# Antibody Fv designs against a 2Fe-2S protein

The target is the 2Fe-2S iron-sulfur cluster binding domain-containing protein from a Saprospiraceae bacterium.

Target sequence: MTKLIANLDGERIELDMPDNEKILYALLDEGYDPPFSCQAGSCSTCMAKLVDGKVSMDECYALTDEEVDAGYILTCQSRPLTDTVEVDYNV

Starting Fv, with heavy (HC) and light (LC) chains each numbered sequentially: VH: QVQLVQSGAEVKKPGASVKVSCKVSGYTFTGLYIHWVRQAPGKGLEWMGGFNPISGRAIYAQKFQGRVTMTEDTSTDTAYMELSSLRSEDTAVYYCATERLVYRPGSPIDPWGRGTLVTVSS VL: QSALTQPPSASGSPGQSVTISCTGTSSDVRYFEYLSWYQQHPGKAPKLMIYEVSKRASGVPDRFSGSKSGNTASLTVSGLQAEDEADYYCSSRGSGGDDTVFGTGTKVTVL

The predicted pose of the binder on its target:
Amino acid sequence: MTKLIANLDGERIELDMPDNEKILYALLDEGYDPPFSCQAGSCSTCMAKLVDGKVSMDECYALTDEEVDAGYILTCQSRPLTDTVEVDYNV
Amino acid sequence: QVQLVQSGAEVKKPGASVKVSCKVSGYTFTGLYIHWVRQAPGKGLEWMGGFNPISGRAIYAQKFQGRVTMTEDTSTDTAYMELSSLRSEDTAVYYCATERLVYRPGSPIDPWGRGTLVTVSS
Amino acid sequence: QSALTQPPSASGSPGQSVTISCTGTSSDVRYFEYLSWYQQHPGKAPKLMIYEVSKRASGVPDRFSGSKSGNTASLTVSGLQAEDEADYYCSSRGSGGDDTVFGTGTKVTVL
């Protein structure tokens, strides 16, 4: 299990998620309403900024190299690589 | 191309401290987790710890807890590892190496610095 | 600190193949899909050869290949050449994901 911390619409959400799950789906499975659209990496609707931890993205077509280098991620494509991950949707 | 330039070789006496630097260029410094790995003569690679530039947190291997400090200076894109209370068994080559914080699958620890030889002798 | 177990040495003649194993425990499989192999010549830094078990790093010839079965990863060097004589280390993420576990190392000798 990975500890997920998400800052969404002024709310700090803390939950345990499966290690092999994408961040977007972990939030949806717990009844939260994060933004999304394509779920394929071709739009930036599910974008958040990594604040702590490491992630691996399957696809990131909607992000420039500069955005990825600055820590922006597509949560529909992102799996945790550390015991704790924190993301911020307010960016 | 990410490039890592480490400080030069040092000779220290037991009980002293050493601070090794690792200057990074060719990539956004704050997107890189910096690992420190050492290798004693004729021995294998030993992970010492790492530093996450976004959170500002260092993680140290249990063996080195209390003797090692890892810091960074984002104004010069330089990482530092300081090891105190040196003993003869701390004689080793000390490497810095990078890992991207956000990556497409398969972004490993790459590249590595050329290493800094630290010799501890009485 | 956990280690991945490798044989201490392996050897082959030019043109032959050698295979190096890297064995973790079943409790360490969490990050085994991110296993890497490094080559190290004397006096040099480790060089990335294989990542994600089987993907070759840029510039690495296709005679280097990686695979896994269960808790064991393997590096195979086919068509051995003199420059392949080096130490080889596997590496994987530690259980927390921020830490790194290195294999015990294998010295490859080309006869």

Every effect on binding reported here comes from a computed interface score and every structure from a model, with nothing measured by experiment.

## 1. LC G96→D

LC G96→D is predicted to bind more weakly than the start, which remains the incumbent. The glycine forms a backbone hydrogen bond with target D83. The variant cannot be placed reliably, so repulsion between the two aspartates is only a possible cause.

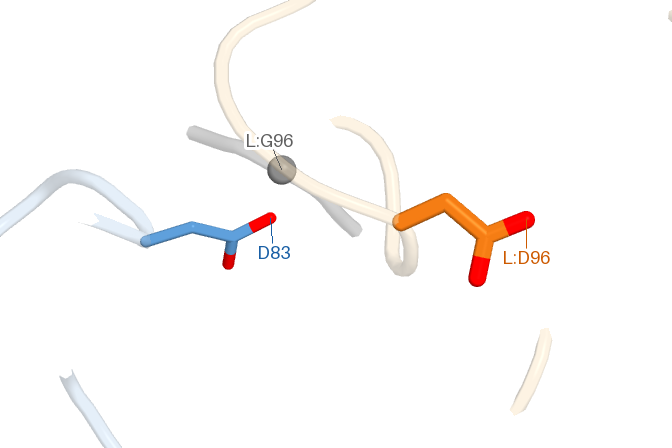
LC G96→D beside target D83, with the old side chain gray, the new one orange and target residues blue. Here and below, any dashes link polar atoms that lie close in one sampled model; the text follows the consensus of the predictions, so the two can differ.

## 2. HC I54→N, HC L101→A, LC R93→Y, LC D98→E

Predicted affinity increases with HC I54→N, HC L101→A, LC R93→Y and LC D98→E, and this design becomes the incumbent. HC N54 replaces packing on target V51 with hydrogen bonds to the backbone of L50 and V51. HC A101 gives up contact with target K54 but keeps the backbone bond to V55.

LC Y93 removes a positive charge near target K54, while LC E98 trades the K54 salt bridge for contact with T82, near the like charge of D52. Elsewhere, HC N52 gains a hydrogen bond to target D52, and LC G97 one to K54. Less repulsion around that lysine may help, but no change can be credited alone.

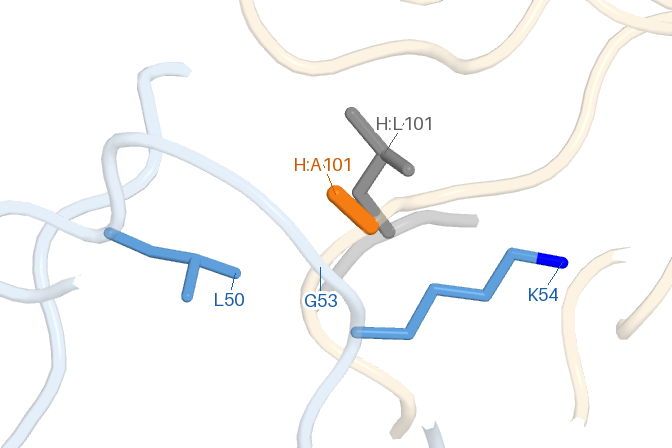
HC L101→A with target L50, G53 and K54.

## 3. HC T28→H, HC Y33→Q

Pairing HC T28→H with HC Y33→Q is inferior by the score, so both are dropped. HC H28 reaches target E66 as well as D69 and A70. HC Q33 still meets target K54 but loses the tyrosine's packing and hydrogen bond at G53, a loss that may outweigh the added contact.

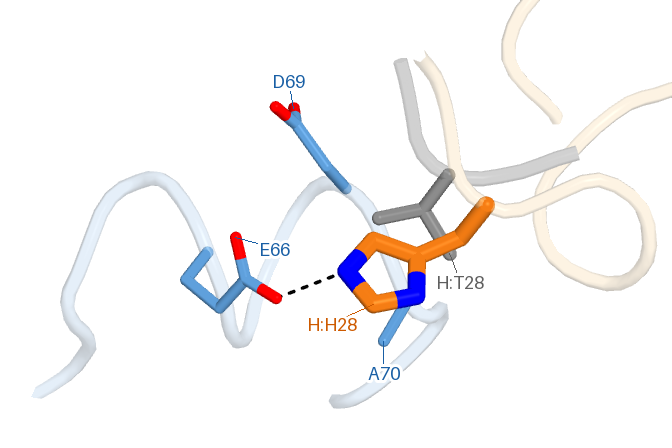
HC T28→H with target E66, D69 and A70.

## 4. HC D110→L

HC D110→L is predicted to bind far more tightly and is carried forward. Neither residue holds a lasting contact with the target, and HC Y103 even loses its packing on target L81. The contacts do not explain the gain; an effect on the shape of CDR-H3 is one possibility.

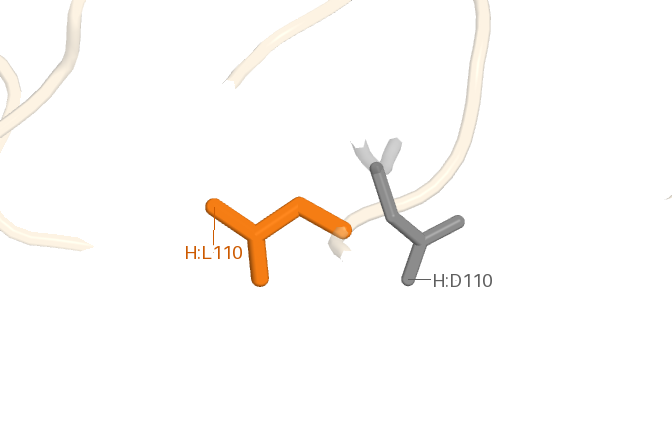
HC D110→L, with no target residue near enough to draw.

## 5. HC R100→P, HC P105→R

With HC R100→P and HC P105→R, the design is expected to be a stronger binder and takes over as incumbent. HC P105 only grazes the target, whereas HC R105 makes a backbone hydrogen bond with target M57 and a salt bridge with D58, despite lying near R79. LC Y34 gains contact with target S56, and LC Y93 with L81. The arginine's contacts are a plausible cause, although HC P100, which stays off the target, could help by stiffening the loop.

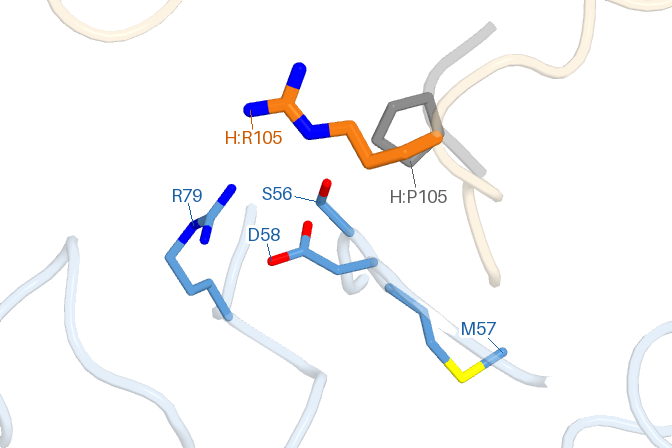
HC P105→R with target S56, M57, D58 and R79.

## 6. HC R57→T

HC R57→T is predicted to be harmless but no help, and the incumbent stands. The arginine by now only brushes target D52, so probably little is lost when threonine makes no stable contact.

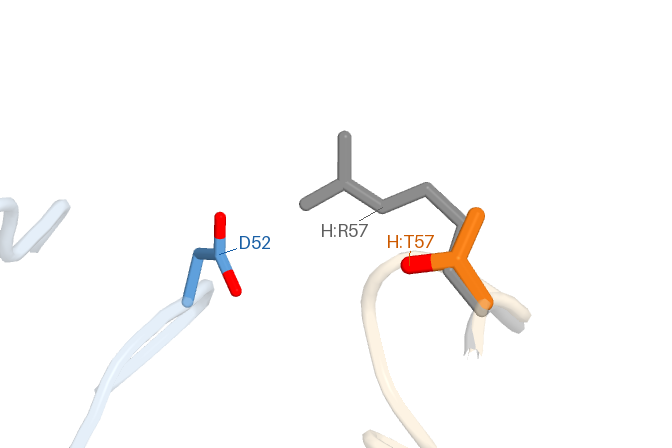
HC R57→T with target D52.

## 7. LC R30→G

Predicted affinity is about unchanged by LC R30→G, which is not kept. Glycine forfeits salt bridges to target D19 and D83 and a hydrogen bond to the P80 backbone. Those links may be worth little, or new contacts may compensate, including HC Y103 on target L81 and LC Y31 with the T82 backbone.

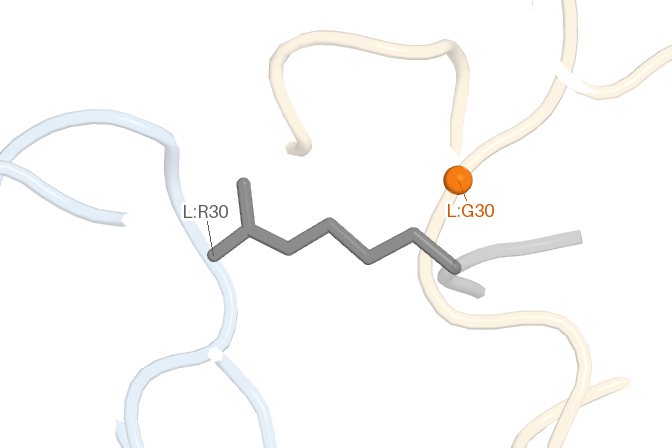
LC R30→G, with the old binder laid onto the new pose and no target residue near enough to draw.

## 8. HC Y27→H, HC Y33→F, LC R30→Y, LC E98→D

Together, HC Y27→H, HC Y33→F, LC R30→Y and LC E98→D are predicted to be harmful, and all are discarded. HC H27 preserves the hydrogen bond to target D69, and HC F33 still rests on K54. LC Y30 exchanges the arginine's salt bridges for packing on target N20, LC D98 lets go of T82, and LC G96 loses its backbone bond with D83. The visible losses fall on the light chain, though the cause is not isolated.

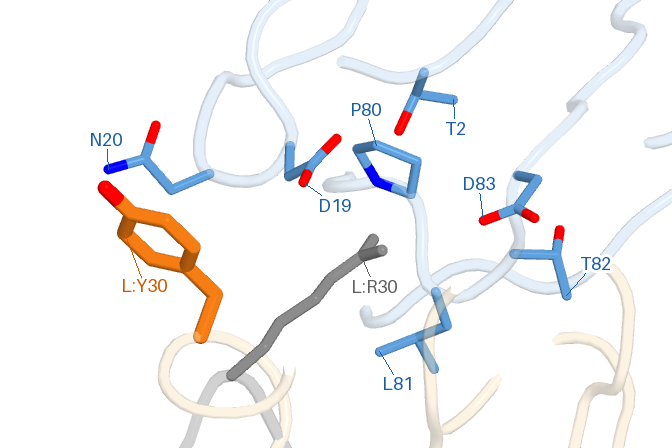
LC R30→Y with target residues including D19, N20, P80 and D83.

## 9. LC G96→V

LC G96→V is expected to be a weaker binder, so glycine stays. Valine loses the backbone bond and scarcely reaches target D83. Since both aspartate and valine fare worse here, the loop may depend on glycine's small size or backbone freedom.

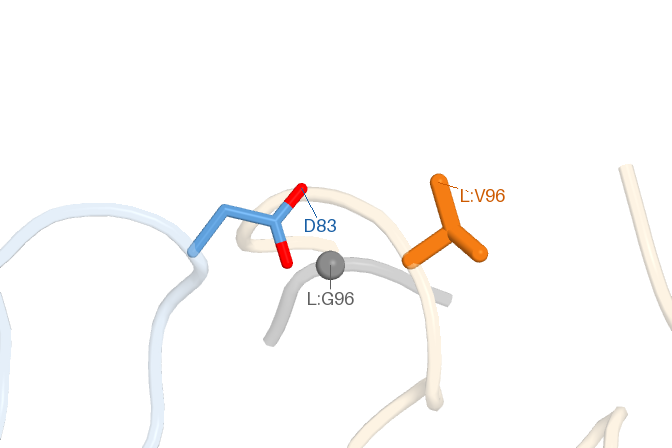
LC G96→V with target D83.

## 10. HC V102→N, LC Y31→F, LC G96→S, LC G97→L

Predicted affinity decreases sharply with HC V102→N, LC Y31→F, LC G96→S and LC G97→L, and the incumbent holds. HC V102 nestles among target V55, M57, V68, G71 and I73. Asparagine finds hydrogen bonds to the target backbone but retains packing only on M57 and V68, suggesting that a polar amide suits this hydrophobic patch poorly.

LC F31 lacks the hydroxyl that bonds to the target L81 backbone, and LC L97 loses the bond to K54, while LC S96 still bonds to D83. Any of the changes may share in the cost.

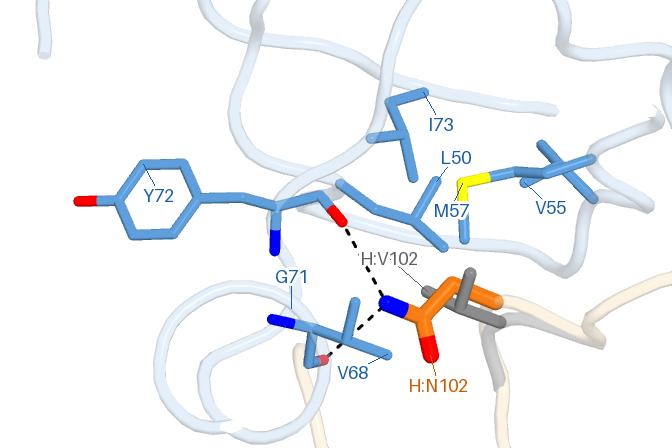
HC V102→N with target residues including V55, M57, V68, G71 and I73.

## 11. HC N54→S

HC N54→S is about level with the incumbent by the score and is not adopted. Packing on target V51 gives way to a hydrogen bond with its backbone and contact with D52, apparently an even trade.

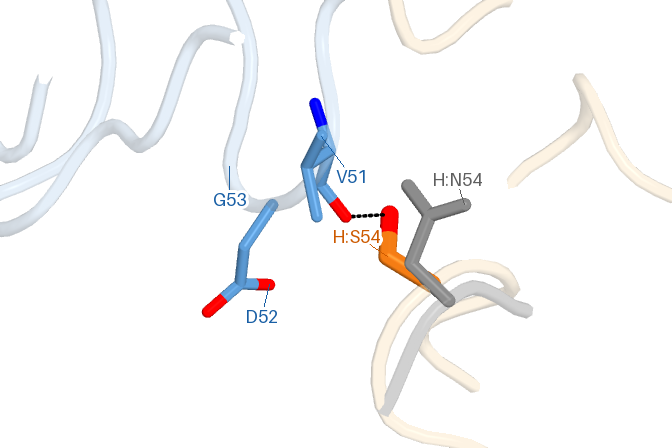
HC N54→S with target V51, D52 and G53.

## 12. HC G31→N, HC Y103→F

The design with HC G31→N and HC Y103→F is predicted to bind more weakly and is set aside. HC F103 keeps the backbone bonds with target V55 and M57, and HC N31 adds bonds to the backbone of D69 and A70. However, HC T28 leaves target D69, and HC N52 loses its bond to D52. These mixed shifts do not clearly explain the decline.

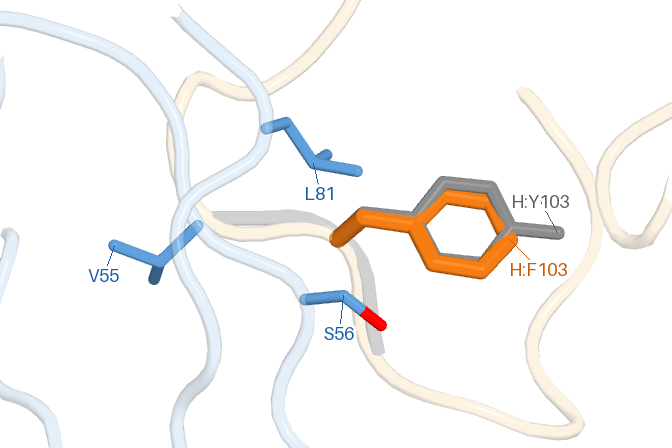
HC Y103→F with target V55, S56 and L81.

## 13. LC Y31→H

LC Y31→H is predicted to be neutral, and tyrosine is retained. Histidine likewise lies against target L81 and bonds to its backbone, adding a bond to P80, while LC R30 loses its D83 salt bridge. Either ring can donate a hydrogen bond, which may explain the tolerance.

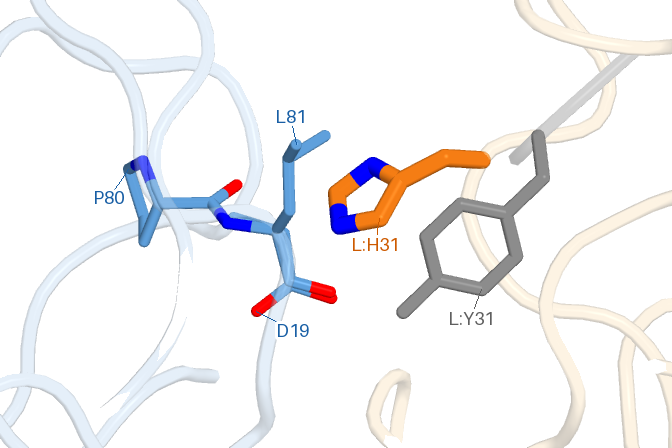
LC Y31→H with target D19, P80 and L81.

## 14. LC Y34→M

With LC Y34→M, predicted binding hardly moves, leaving the incumbent in place. Methionine loses the hydrogen bond to target S56 and only skims L81. The tyrosine's contacts seem dispensable, though a new bond from LC R30 to the target T82 backbone may offset their loss.

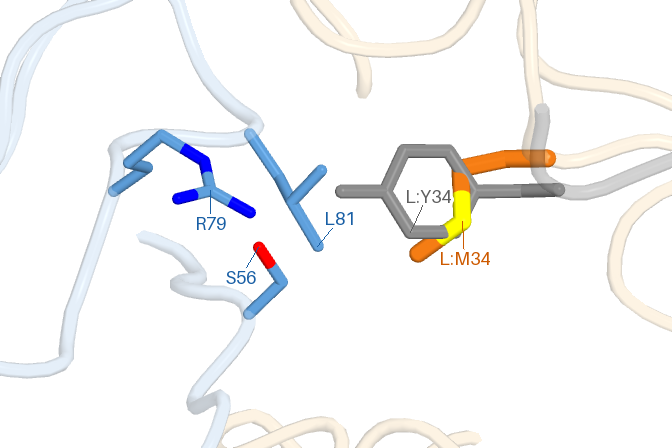
LC Y34→M with target S56, R79 and L81.

## 15. HC Y33→E, HC R104→L, HC R105→K, LC Y93→E

The combination of HC Y33→E, HC R104→L, HC R105→K and LC Y93→E is far inferior by the score and is rejected. No trustworthy model of this complex emerges. In the incumbent, HC R104 forms salt bridges with target D65 and D69, which leucine cannot make. Removing that charge while adding two glutamates plausibly disfavors an already acidic surface.

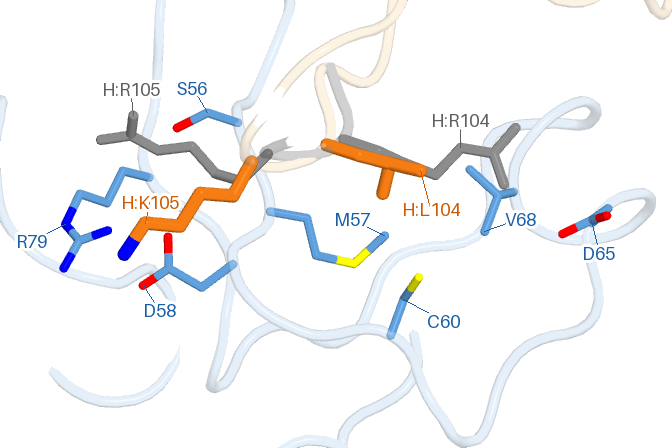
HC R104→L and HC R105→K with target residues including M57, D58, C60, D65 and V68.

## 16. HC N54→G

HC N54→G is expected to bind about as well as the incumbent and is not carried forward. Glycine keeps only faint contact with target V51 and D52. With asparagine, serine and glycine all comparable, the packing on V51 appears to contribute little.

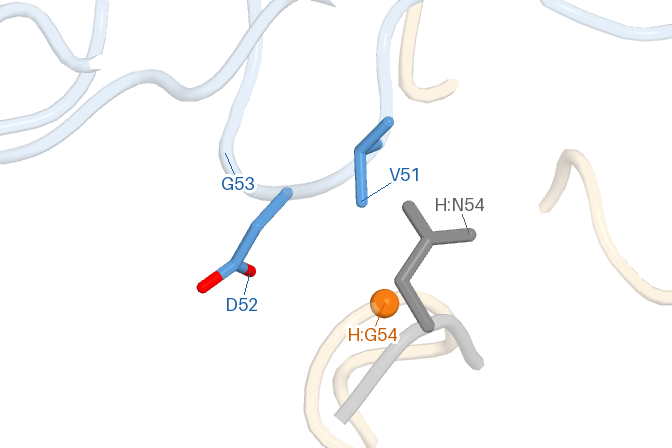
HC N54→G with target V51, D52 and G53.

## 17. HC R104→N, LC R30→D

HC R104→N plus LC R30→D is predicted to be very harmful, so both arginines stay. HC N104 loses the salt bridges to target D65 and D69, and neighboring HC R105 loses its backbone bond with M57. LC D30 falls out of contact. Because glycine is tolerated at LC 30, the HC change is the likelier cause, but repulsion of the new aspartate by target D19 and D83 could also matter.

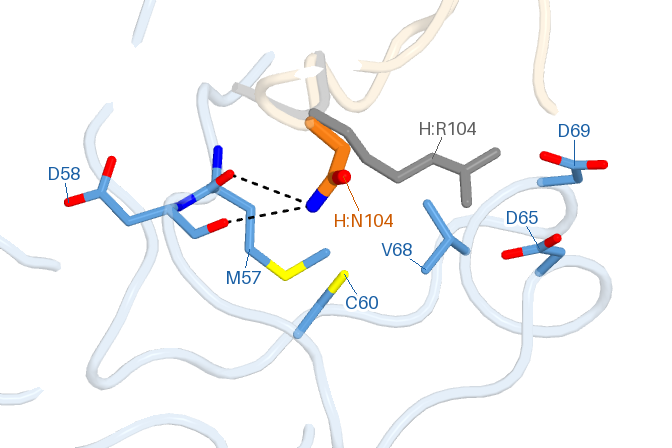
HC R104→N with target M57, D58, C60, D65, V68 and D69.

## 18. HC A101→D, HC V102→T

A much weaker binder is expected from HC A101→D with HC V102→T, and neither is kept. The variant's placement is too uncertain to read contacts from. In the incumbent, HC A101 pairs with the target V55 backbone and HC V102 occupies the hydrophobic patch. Threonine matches valine's shape but adds a hydroxyl, so polarity may again be costly, though the aspartate could equally be responsible.

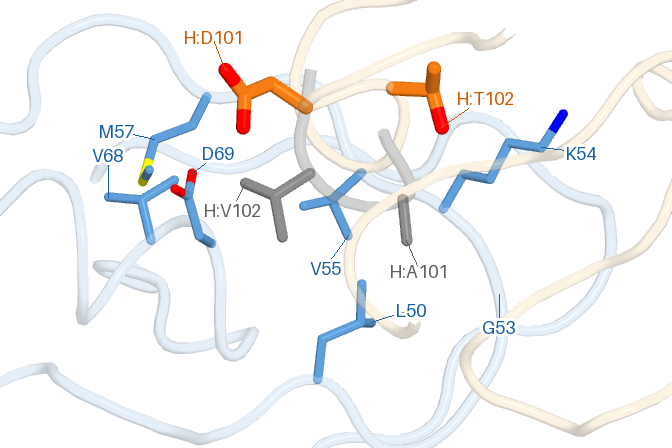
HC V102→T and HC A101→D laid onto the earlier design's pose, with target residues including K54, V55, M57 and V68.

## Final design

Design 5 is the best overall and is predicted to bind far more tightly than the start. It carries HC I54→N, R100→P, L101→A, P105→R and D110→L, with LC R93→Y and D98→E.

Final sequence: VH: QVQLVQSGAEVKKPGASVKVSCKVSGYTFTGLYIHWVRQAPGKGLEWMGGFNPNSGRAIYAQKFQGRVTMTEDTSTDTAYMELSSLRSEDTAVYYCATEPAVYRRGSPILPWGRGTLVTVSS VL: QSALTQPPSASGSPGQSVTISCTGTSSDVRYFEYLSWYQQHPGKAPKLMIYEVSKRASGVPDRFSGSKSGNTASLTVSGLQAEDEADYYCSSYGSGGEDTVFGTGTKVTVL

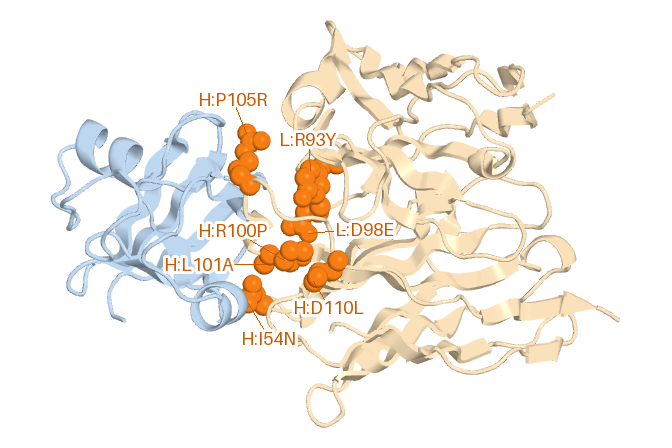
The final complex, with the target pale blue, the binder pale orange and side chains that differ from the start as orange spheres.

## What this target wants

The predictions favor an interface built on CDR-H3, with the backbone of HC A101, Y103 and R105 hydrogen-bonded to target V55 and M57. They favor a nonpolar side chain at HC 102 for the patch around target V68 and I73, and arginines at HC 104 and 105 for acidic D65, D69 and D58. These preferences are inferred from combined changes. HC E99 pairs with target K54 but is never varied. The one isolated gain is leucine over aspartate at HC 110, away from direct contact.

On the light chain, the models favor glycine at LC 96 beside target D83, and accept tyrosine or histidine at LC 31 against L81. HC 54, HC 57, LC 30 and LC 34 each tolerate a smaller residue.

The predictions argue against aspartate or valine at LC 96 and, with less certainty about the individual changes, against polar residues at HC 101 and 102, loss of HC R104, and extra negative charge facing the target's aspartates.